# Designing a nanobody against an Hpt domain-containing protein

The target is an Hpt domain-containing protein from Myxococcia.

Target sequence: MSERKPPIRSTQEDVPDLVQAIDRFVIGLAERIDAIQDAELQASLAELGRLAGALAGDADRLGYPGLALVARNAVSASTDGKRDAVQDAVVELTEIAQRVRQGHRGAA

Starting nanobody, numbered sequentially along the chain: QVQLQESGGGLVQAGGSLRLSCAASERTFSRYAMGWFRQGPGKEREFAAAISPRGGTTYYADSVKGRFTISRDNDKNTVYLQMNSLKPDDTAVYYCAAMRYIRLNGYDRPELYTYWGQGTQVTVSS

Folding the sequences together gives this model.
């Protein structure tokens, strides 16, 4: 039985200078997650680490600390070379990214 | 290799309910996203529902939203489709399918699912 988790909003959503950047980040998030998933499917752990690291940096700057943490966990798993841990991290990353998309007002 | 087997199809009257099951042969089932697709007479295969690997997110076609519920039991390697308020238009062969990750922009595209079951017939009579 699954448990649904609440949407995630940016901690910087009230910063006028960041509104457009947050919007672009969330709009592009699905494609970035797809690329990370593809890297895992191709066993390209270095690429995965690079993509997840970039995602973590953007998430930190744009007020998504939970997303950044999960993305950094994916980087650590890729560095350790443990394929099961990488797969689990990418699953978690995908779920939290959907919660971020659900929390964004630009979805309408 | 993931082998998927649907069950629970049959004949039901309009307004009735039916629960489909899909058993998977994969020990890492909890890492797969699962979907249900259906193909009615003379129609193309269309998306019905999908669920993320851990069940945290679910997705539905507009035509079934509110009537169908997808769920999964990862301890039993099984995904379910509870179908309520059935209509004659729901008559179709229902297919279970799997992909390694839920695609946030592609959960409803059959070409992105890697593994498919054989299908189970659901017939809804007036």
């Amino acid at each position: 039985m699954s448990e649904r988790k609440p949407p995630i909003r940016s901690t910087q959503e009230d910063v006028p200078d960041l509104v457009q950047a947050i919007d672009r980040f969330v709009i592009g998030l699905a494609e970035r997650i797809d690329a990370i998933q593809d890297a895992e499917l191709q066993a390209s752990l270095a690429e995965l680490g690079r993509l997840a690291g970039a995602l973590a940096g953007d998430a930190d700057r744009l007020g998504y600390p939970g997303l950044a943490l999960v993305a950094r966990n994916a980087v650590s798993a890729s560095t350790d070379g443990k394929r099961d841990a990488v797969q689990d991290a990418v699953v978690e990353l995908t779920e939290i990214a959907q919660r971020v998309r659900q929390g964004h007002r630009g979805a309408a | 290799q993931v082998q998927l087997q649907e069950s629970g199809g049959g004949l039901v009257q309009a307004g009735g309910s039916l629960r489909l099951s899909c058993a998977a042969s994969e020990r890492t089932f909890s890492r797969y996203a699962m979907g249900w697709f259906r193909q009615g007479p003379g129609k193309e295969r269309e998306f019905a529902a999908a669920i993320s690997p851990r069940g945290g997110t679910t997705y539905y076609a507009d035509s079934v939203k509110g009537r169908f519920t997808i769920s999964r039991d990862n301890d039993k390697n099984t995904v379910y489709l509870q179908m309520n308020s059935l209509k004659p238009d729901d008559t179709a062969v229902y297919y279970c399918a799997a992909m390694r990750y839920i695609r946030l922009n592609g959960y409803d595209r059959p070409e992105l699912y890697t593994y498919w079951g054989q299908g189970t017939q659901v017939t809804v009579s007036s």

All structures and binding outcomes here are computed rather than measured.

## Y59L and L104T

Problem: What happens when the starting nanobody takes Y59L in CDR2 and L104T in CDR3?

Solution: Predicted affinity falls sharply, and no reliable pose emerges. Y59 only grazes target Q98, whereas L104 nestles against target A30, I33, T94, Q98 and R101. Shorter, more polar threonine may fill that site poorly, though the substitutions are not separated here. The starting design remains the current lead.

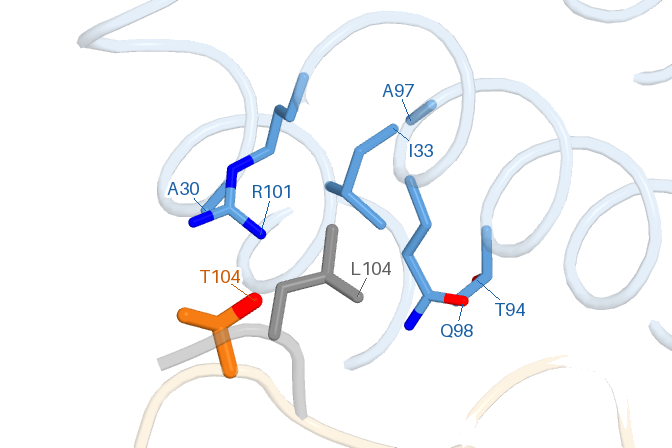
L104T near target A30, I33, T94 and Q98, with the old side chain gray, the new one orange and target residues blue. The close-ups each come from a single predicted structure, whose polar contacts are dashed; the text goes by what most predictions agree on, which may be fewer bonds.

## R103L and L104A

Problem: How does CDR3 respond to R103L with L104A?

Solution: The pair is predicted to weaken binding greatly, leaving the pose uncertain. Leucine cannot reproduce R103's salt bridges to target D34 and D38 or its hydrogen bond to Q37. Alanine removes most of L104's packing surface. Either loss could be responsible.

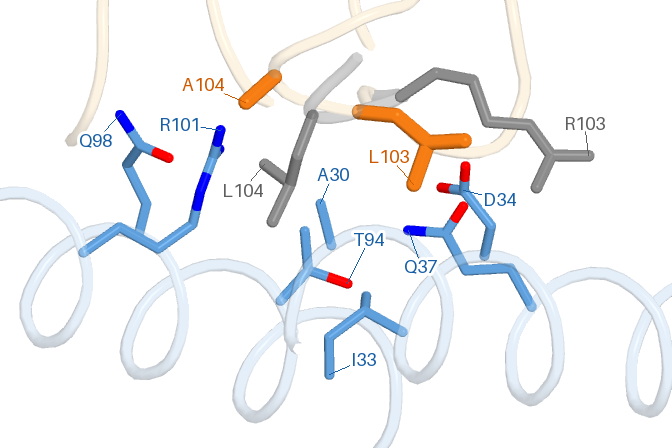
R103L and L104A laid onto the earlier pose, near target I33, D34, Q37 and T94.

## N105A

Problem: What does N105A alone do in CDR3?

Solution: It is expected to hurt. N105 hydrogen-bonds to target R101, while alanine finds no lasting contact. Binder R103 also loses its salt bridge to target D34, suggesting that the disturbance spreads along the loop.

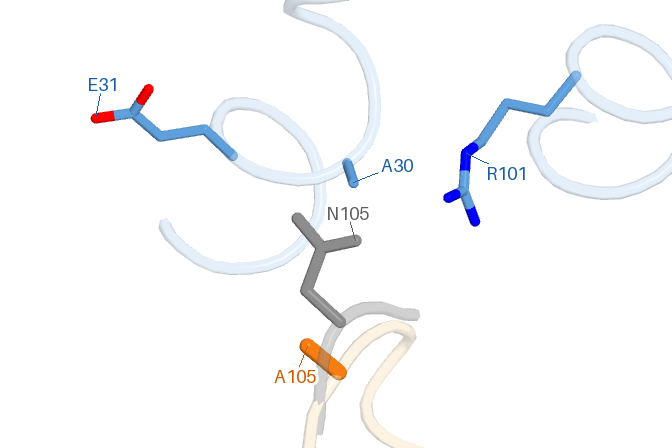
N105A beside target A30, E31 and R101.

## P53I and N105A

Problem: What if N105A comes with P53I in CDR2?

Solution: Predicted affinity rises, and this design becomes the current lead. A105 now rests against target A30 and E31, with its backbone hydrogen-bonded to D34. Binder R54 gains a salt bridge to target E95, and binder R31 gains hydrogen bonds to Q87, although L104 leaves target R101.

The comparison with N105A alone points to P53I. Yet isoleucine touches target V91 less than proline does, so the benefit may be indirect, perhaps from freeing the CDR2 backbone.

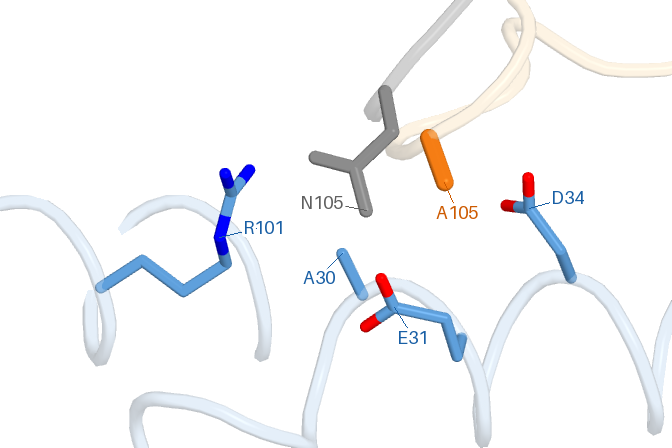
N105A beside target A30, E31, D34 and R101.

## I102R

Problem: How does the current lead take I102R in CDR3?

Solution: This substitution is predicted to diminish binding severely, and the pose becomes unreliable. I102 hydrogen-bonds to target Q37 through its backbone, which arginine could also do. The contacts therefore do not explain the result, though a long, charged side chain may fit poorly here.

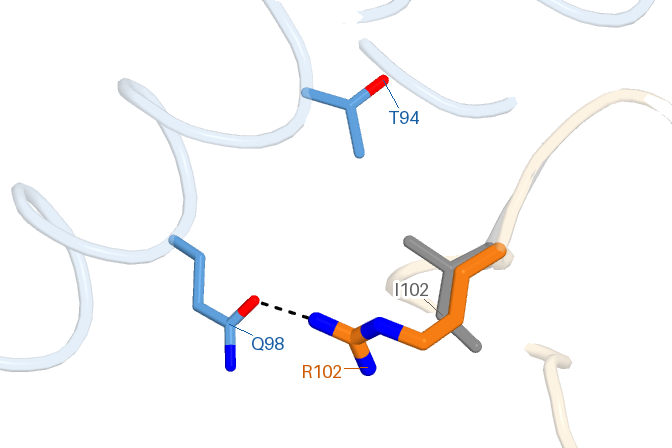
I102R near target T94 and Q98.

## R31Y and A105L

Problem: What follows from R31Y in CDR1 with A105L in CDR3?

Solution: Predicted affinity holds about steady, so the current lead stays. Tyrosine gives up R31's hydrogen bonds to target Q87 and salt bridge to D88, and binder R100 loses its bridge to E40. L105 keeps alanine's contacts with target A30, E31 and D34. Those salt bridges appear dispensable, unless leucine compensates.

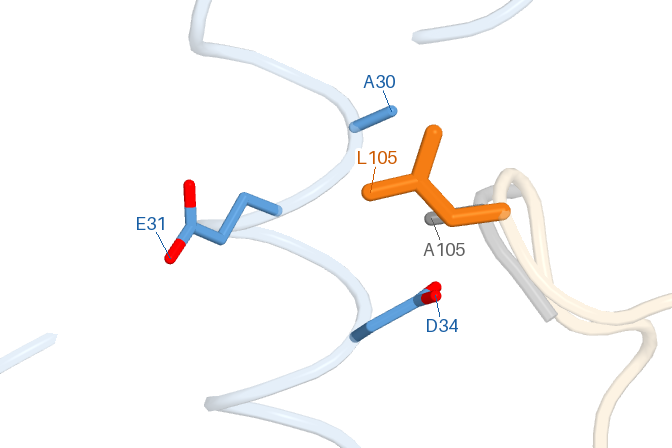
A105L beside target A30, E31 and D34.

## R31T and Y101F

Problem: What about R31T in CDR1 with Y101F in CDR3?

Solution: The pair is expected to hurt badly. F101 retains the packing against target Q37, E40, L41, Q87, V90 and V91, but lacks the hydroxyl that hydrogen-bonds to E40. T31 loses target Q87 and D88. Since the R31Y design tolerates that same loss, the missing hydroxyl is the likelier cause.

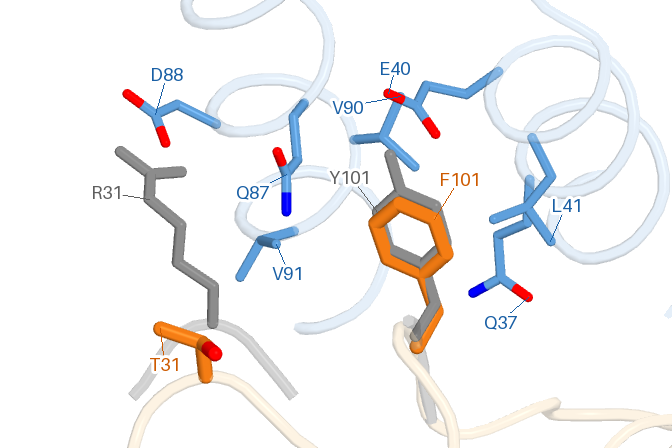
Y101F and R31T with target E40, L41, Q87, D88 and V91.

## G56E and R100M

Problem: Where do G56E in CDR2 and R100M in CDR3 take the design?

Solution: Predicted binding is essentially unchanged, and neither is kept. E56 only brushes target R4. Methionine preserves R100's packing on target L41 but drops its Q87 contact and E40 salt bridge. It also removes a positive charge near target R83, so relieved repulsion may offset lost attraction.

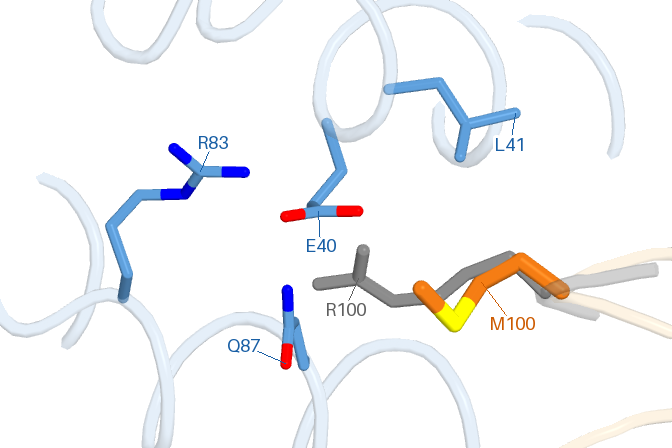
R100M among target E40, L41, R83 and Q87.

## Y101A and I102Y

Problem: What if the aromatic ring moves along CDR3, through Y101A and I102Y?

Solution: Predicted affinity falls steeply, with no dependable pose. Alanine can supply neither Y101's broad packing nor its hydrogen bond to target E40. A tyrosine next door apparently cannot stand in, though its own effect is unknown.

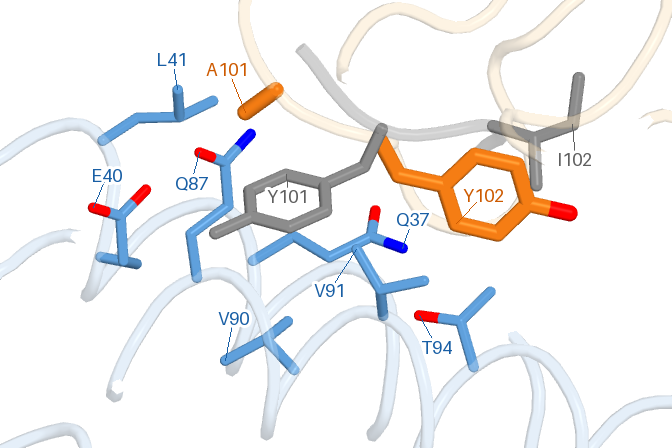
Y101A and I102Y laid onto the earlier pose, near target Q37, E40, V91 and T94.

## R54H and Y101D

Problem: How do R54H in CDR2 and Y101D in CDR3 fare?

Solution: They are predicted to weaken binding drastically, and no pose is trustworthy. Mostly neutral histidine is a poor replacement for R54's salt bridges to target E92 and E95. Aspartate at binder 101 would remove the ring and put negative charge near target E40. Both could contribute.

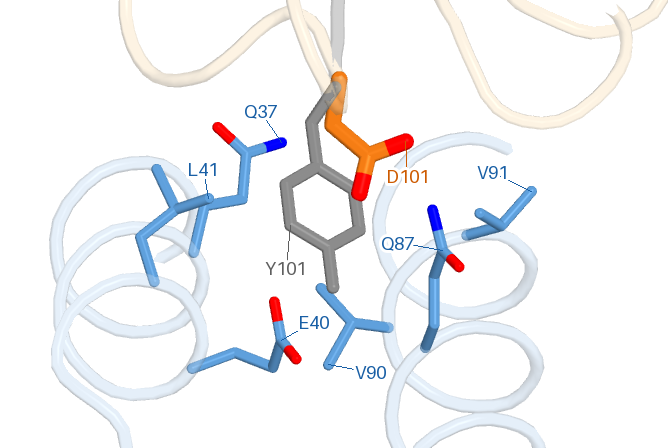
Y101D laid onto the earlier pose, among target Q37, E40, L41 and V91.

## Y59L

Problem: What does Y59L in CDR2 do by itself?

Solution: It is predicted to strengthen binding and joins the current lead. Tyrosine skims target Q98 and R101, and leucine skims only Q98, so the contacts offer little explanation. The result does suggest that L104T drives the drop in the first design, although the background differs.

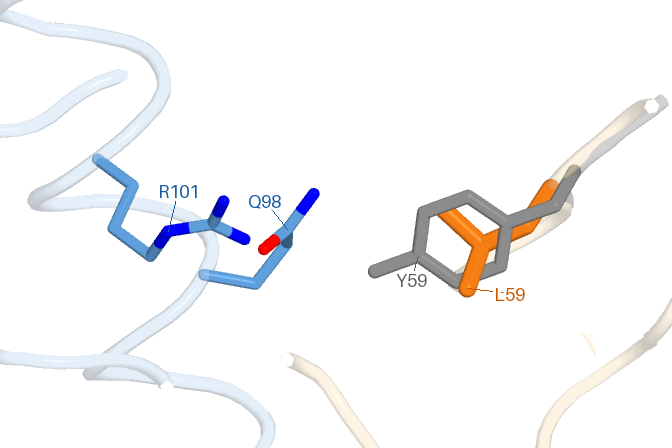
Y59L near target Q98 and R101.

## T58K and A105Y

Problem: What comes of T58K in CDR2 with A105Y in CDR3?

Solution: Predicted affinity falls a long way. Lysine loses T58's hydrogen bond to target R4 and may repel that arginine. Y105 keeps the backbone bond to target D34 but leaves A30 and E31, while binder G106 loses its own backbone bond to D34. The ring may be too bulky, but either substitution could be the cause.

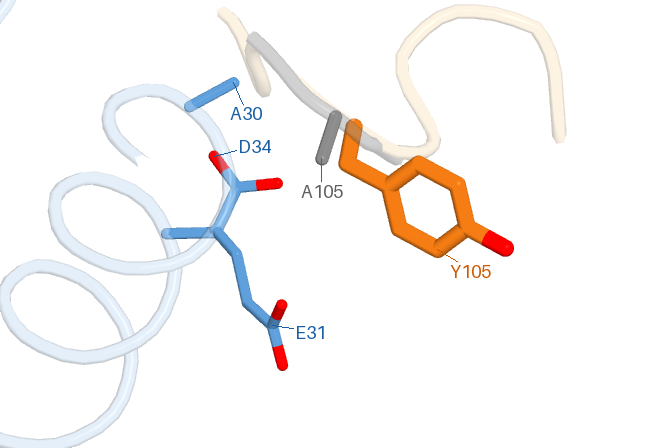
A105Y beside target A30, E31 and D34.

## R31K and I102F

Problem: What is the effect of R31K in CDR1 with I102F in CDR3?

Solution: Together they are predicted to boost binding, and both enter the current lead. F102 keeps the backbone hydrogen bond to target Q37. K31 lets go of target Q87 and D88, binder R100 leaves Q87, and T58 loses its bond to target R4. These contacts do not explain the gain, and neither substitution can be credited alone.

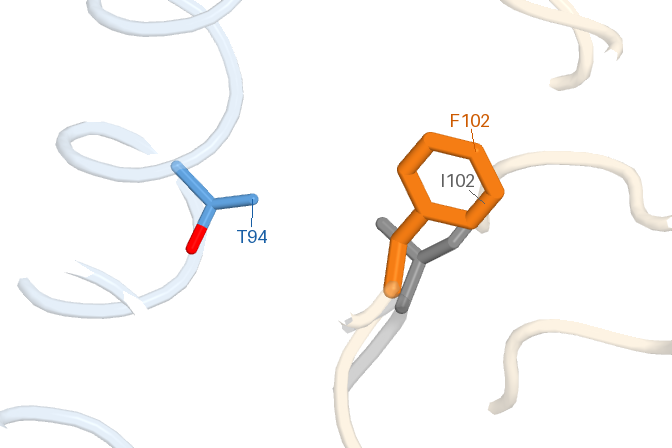
I102F near target T94.

## G55K and R100G

Problem: How does the design respond to G55K in CDR2 and R100G in CDR3?

Solution: The combination is expected to hurt. Where G55 only grazes target S2, lysine packs against V91 and E95 and forms a salt bridge with E92. However, binder R54 trades target S2 and E95 for D88 and V91, and G100 abandons L41. The rearranged CDR2 or the loosened CDR3 may outweigh the new contacts.

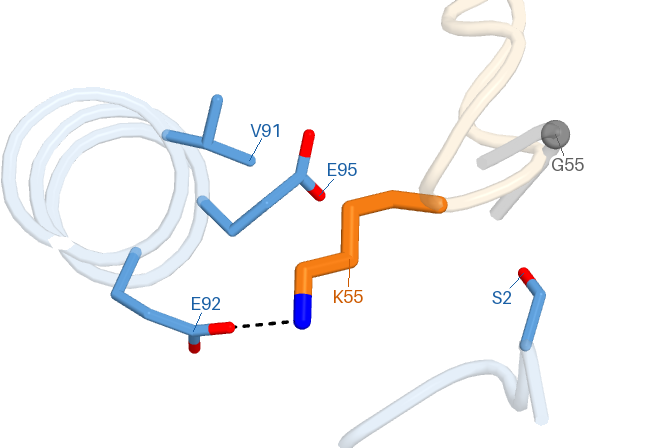
G55K with target S2, V91, E92 and E95, the old binder laid onto the new pose.

## Y101I and L104D

Problem: What do Y101I and L104D do to CDR3?

Solution: Predicted affinity plunges, and the pose is unresolved. Isoleucine is hydrophobic but lacks tyrosine's reach and its hydroxyl for target E40. Aspartate would put charge where leucine lies against target A30, I33 and T94, probably at a high cost in shed water.

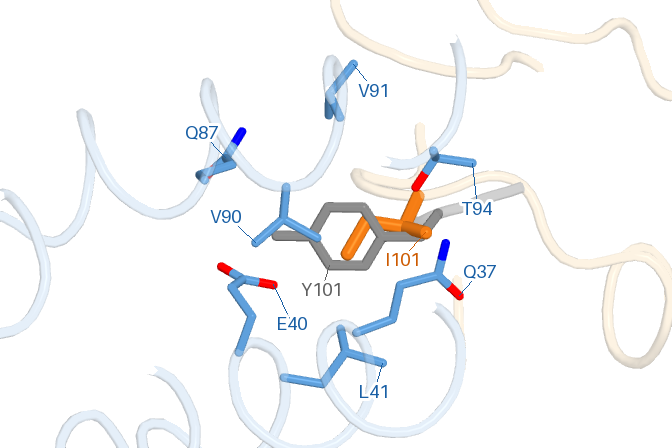
Y101I among target Q37, E40, L41, V90 and V91.

## G55T and L104Q

Problem: What happens with G55T in CDR2 and L104Q in CDR3?

Solution: The pair is predicted to diminish binding greatly. Q104 keeps leucine's contacts and adds hydrogen bonds to target Q98 and R101. T55 settles against target E95, while binder R54 loses its salt bridge to E92. The new bonds may not repay burying a polar amide, or CDR2 may need glycine's flexibility.

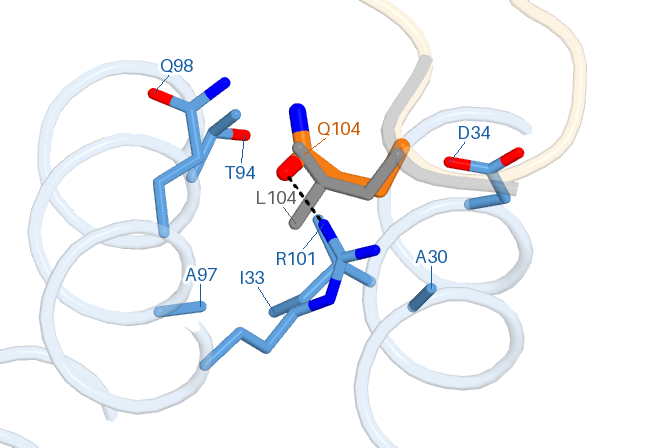
L104Q among target A30, I33, T94, Q98 and R101.

## T57M and G106L

Problem: What results from T57M in CDR2 with G106L in CDR3?

Solution: Predicted affinity stays about level, and the current lead stands. Methionine adds target E95 to threonine's packing on Q98, and L106 retains the backbone bond to D34. Binder R100 regains its bonds to target E40 and Q87 but again approaches the like-charged R83. The added contacts bring no evident net benefit.

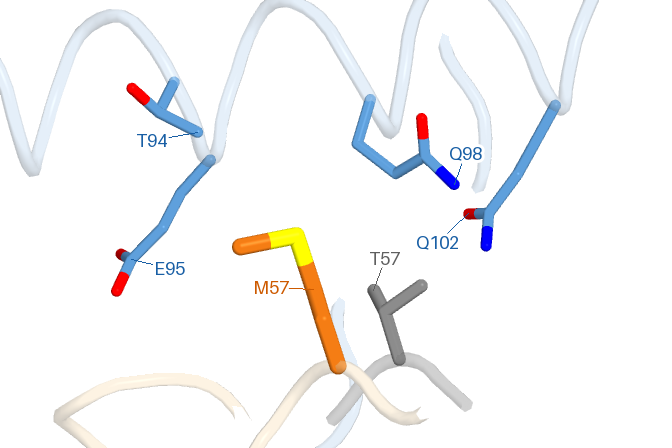
T57M near target T94, E95, Q98 and Q102.

## G55S and Y101R

Problem: How do G55S in CDR2 and Y101R in CDR3 play out?

Solution: They are predicted to weaken binding substantially. The new arginine forms a salt bridge with target E40 but loses tyrosine's packing on L41, V90 and V91, suggesting that charge cannot replace the ring. S55 hydrogen-bonds to target E95, while binder R54 loses S2 and E92, so CDR2 may share the cost.

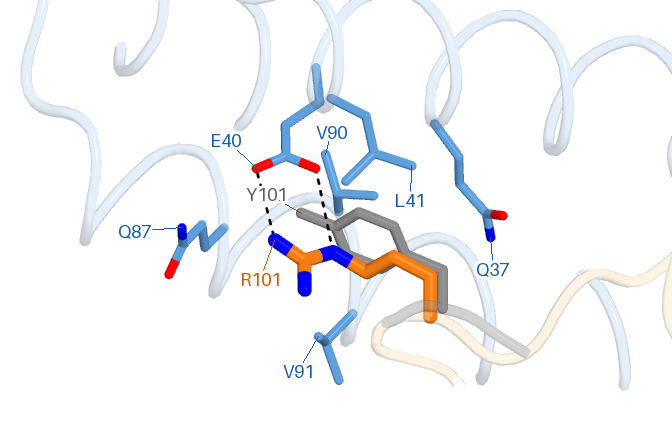
Y101R among target Q37, E40, L41, Q87, V90 and V91.

## The final design

The best design carries R31K, P53I, Y59L, I102F and N105A. Its predicted affinity is far above that of the start, and its interface is modelled with confidence.

Final sequence: QVQLQESGGGLVQAGGSLRLSCAASERTFSKYAMGWFRQGPGKEREFAAAISIRGGTTLYADSVKGRFTISRDNDKNTVYLQMNSLKPDDTAVYYCAAMRYFRLAGYDRPELYTYWGQGTQVTVSS

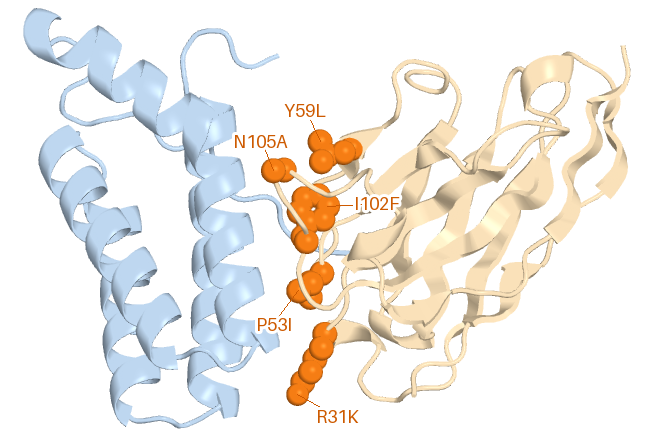
The final complex, with the target pale blue, the binder pale orange and side chains that differ from the start as orange spheres.

## What this target wants from a binder

The predictions favor a CDR3 anchored by tyrosine at 101, with its ring against target L41, V90 and V91 and its hydroxyl at E40, and by leucine at 104, against target A30, I33, T94 and Q98. Every design replacing either is predicted to bind far more weakly, though each also carries another substitution.

They also favor arginines facing the target's acidic patches: binder R103 at D34 and D38, and binder R54 at E92 and E95. The backbone of binder residues 104 to 106 hydrogen-bonds to target D34, with alanine or leucine acceptable at 105. Hydrophobic side chains suit binder positions 53, 59 and 102, while salt bridges from 31 and 100 appear optional.

The predictions argue against arginine at binder 102, smaller or polar residues at 104, and losing the ring or hydroxyl at 101. More tentatively, they discourage replacing G55, since every such design disturbs R54's contacts.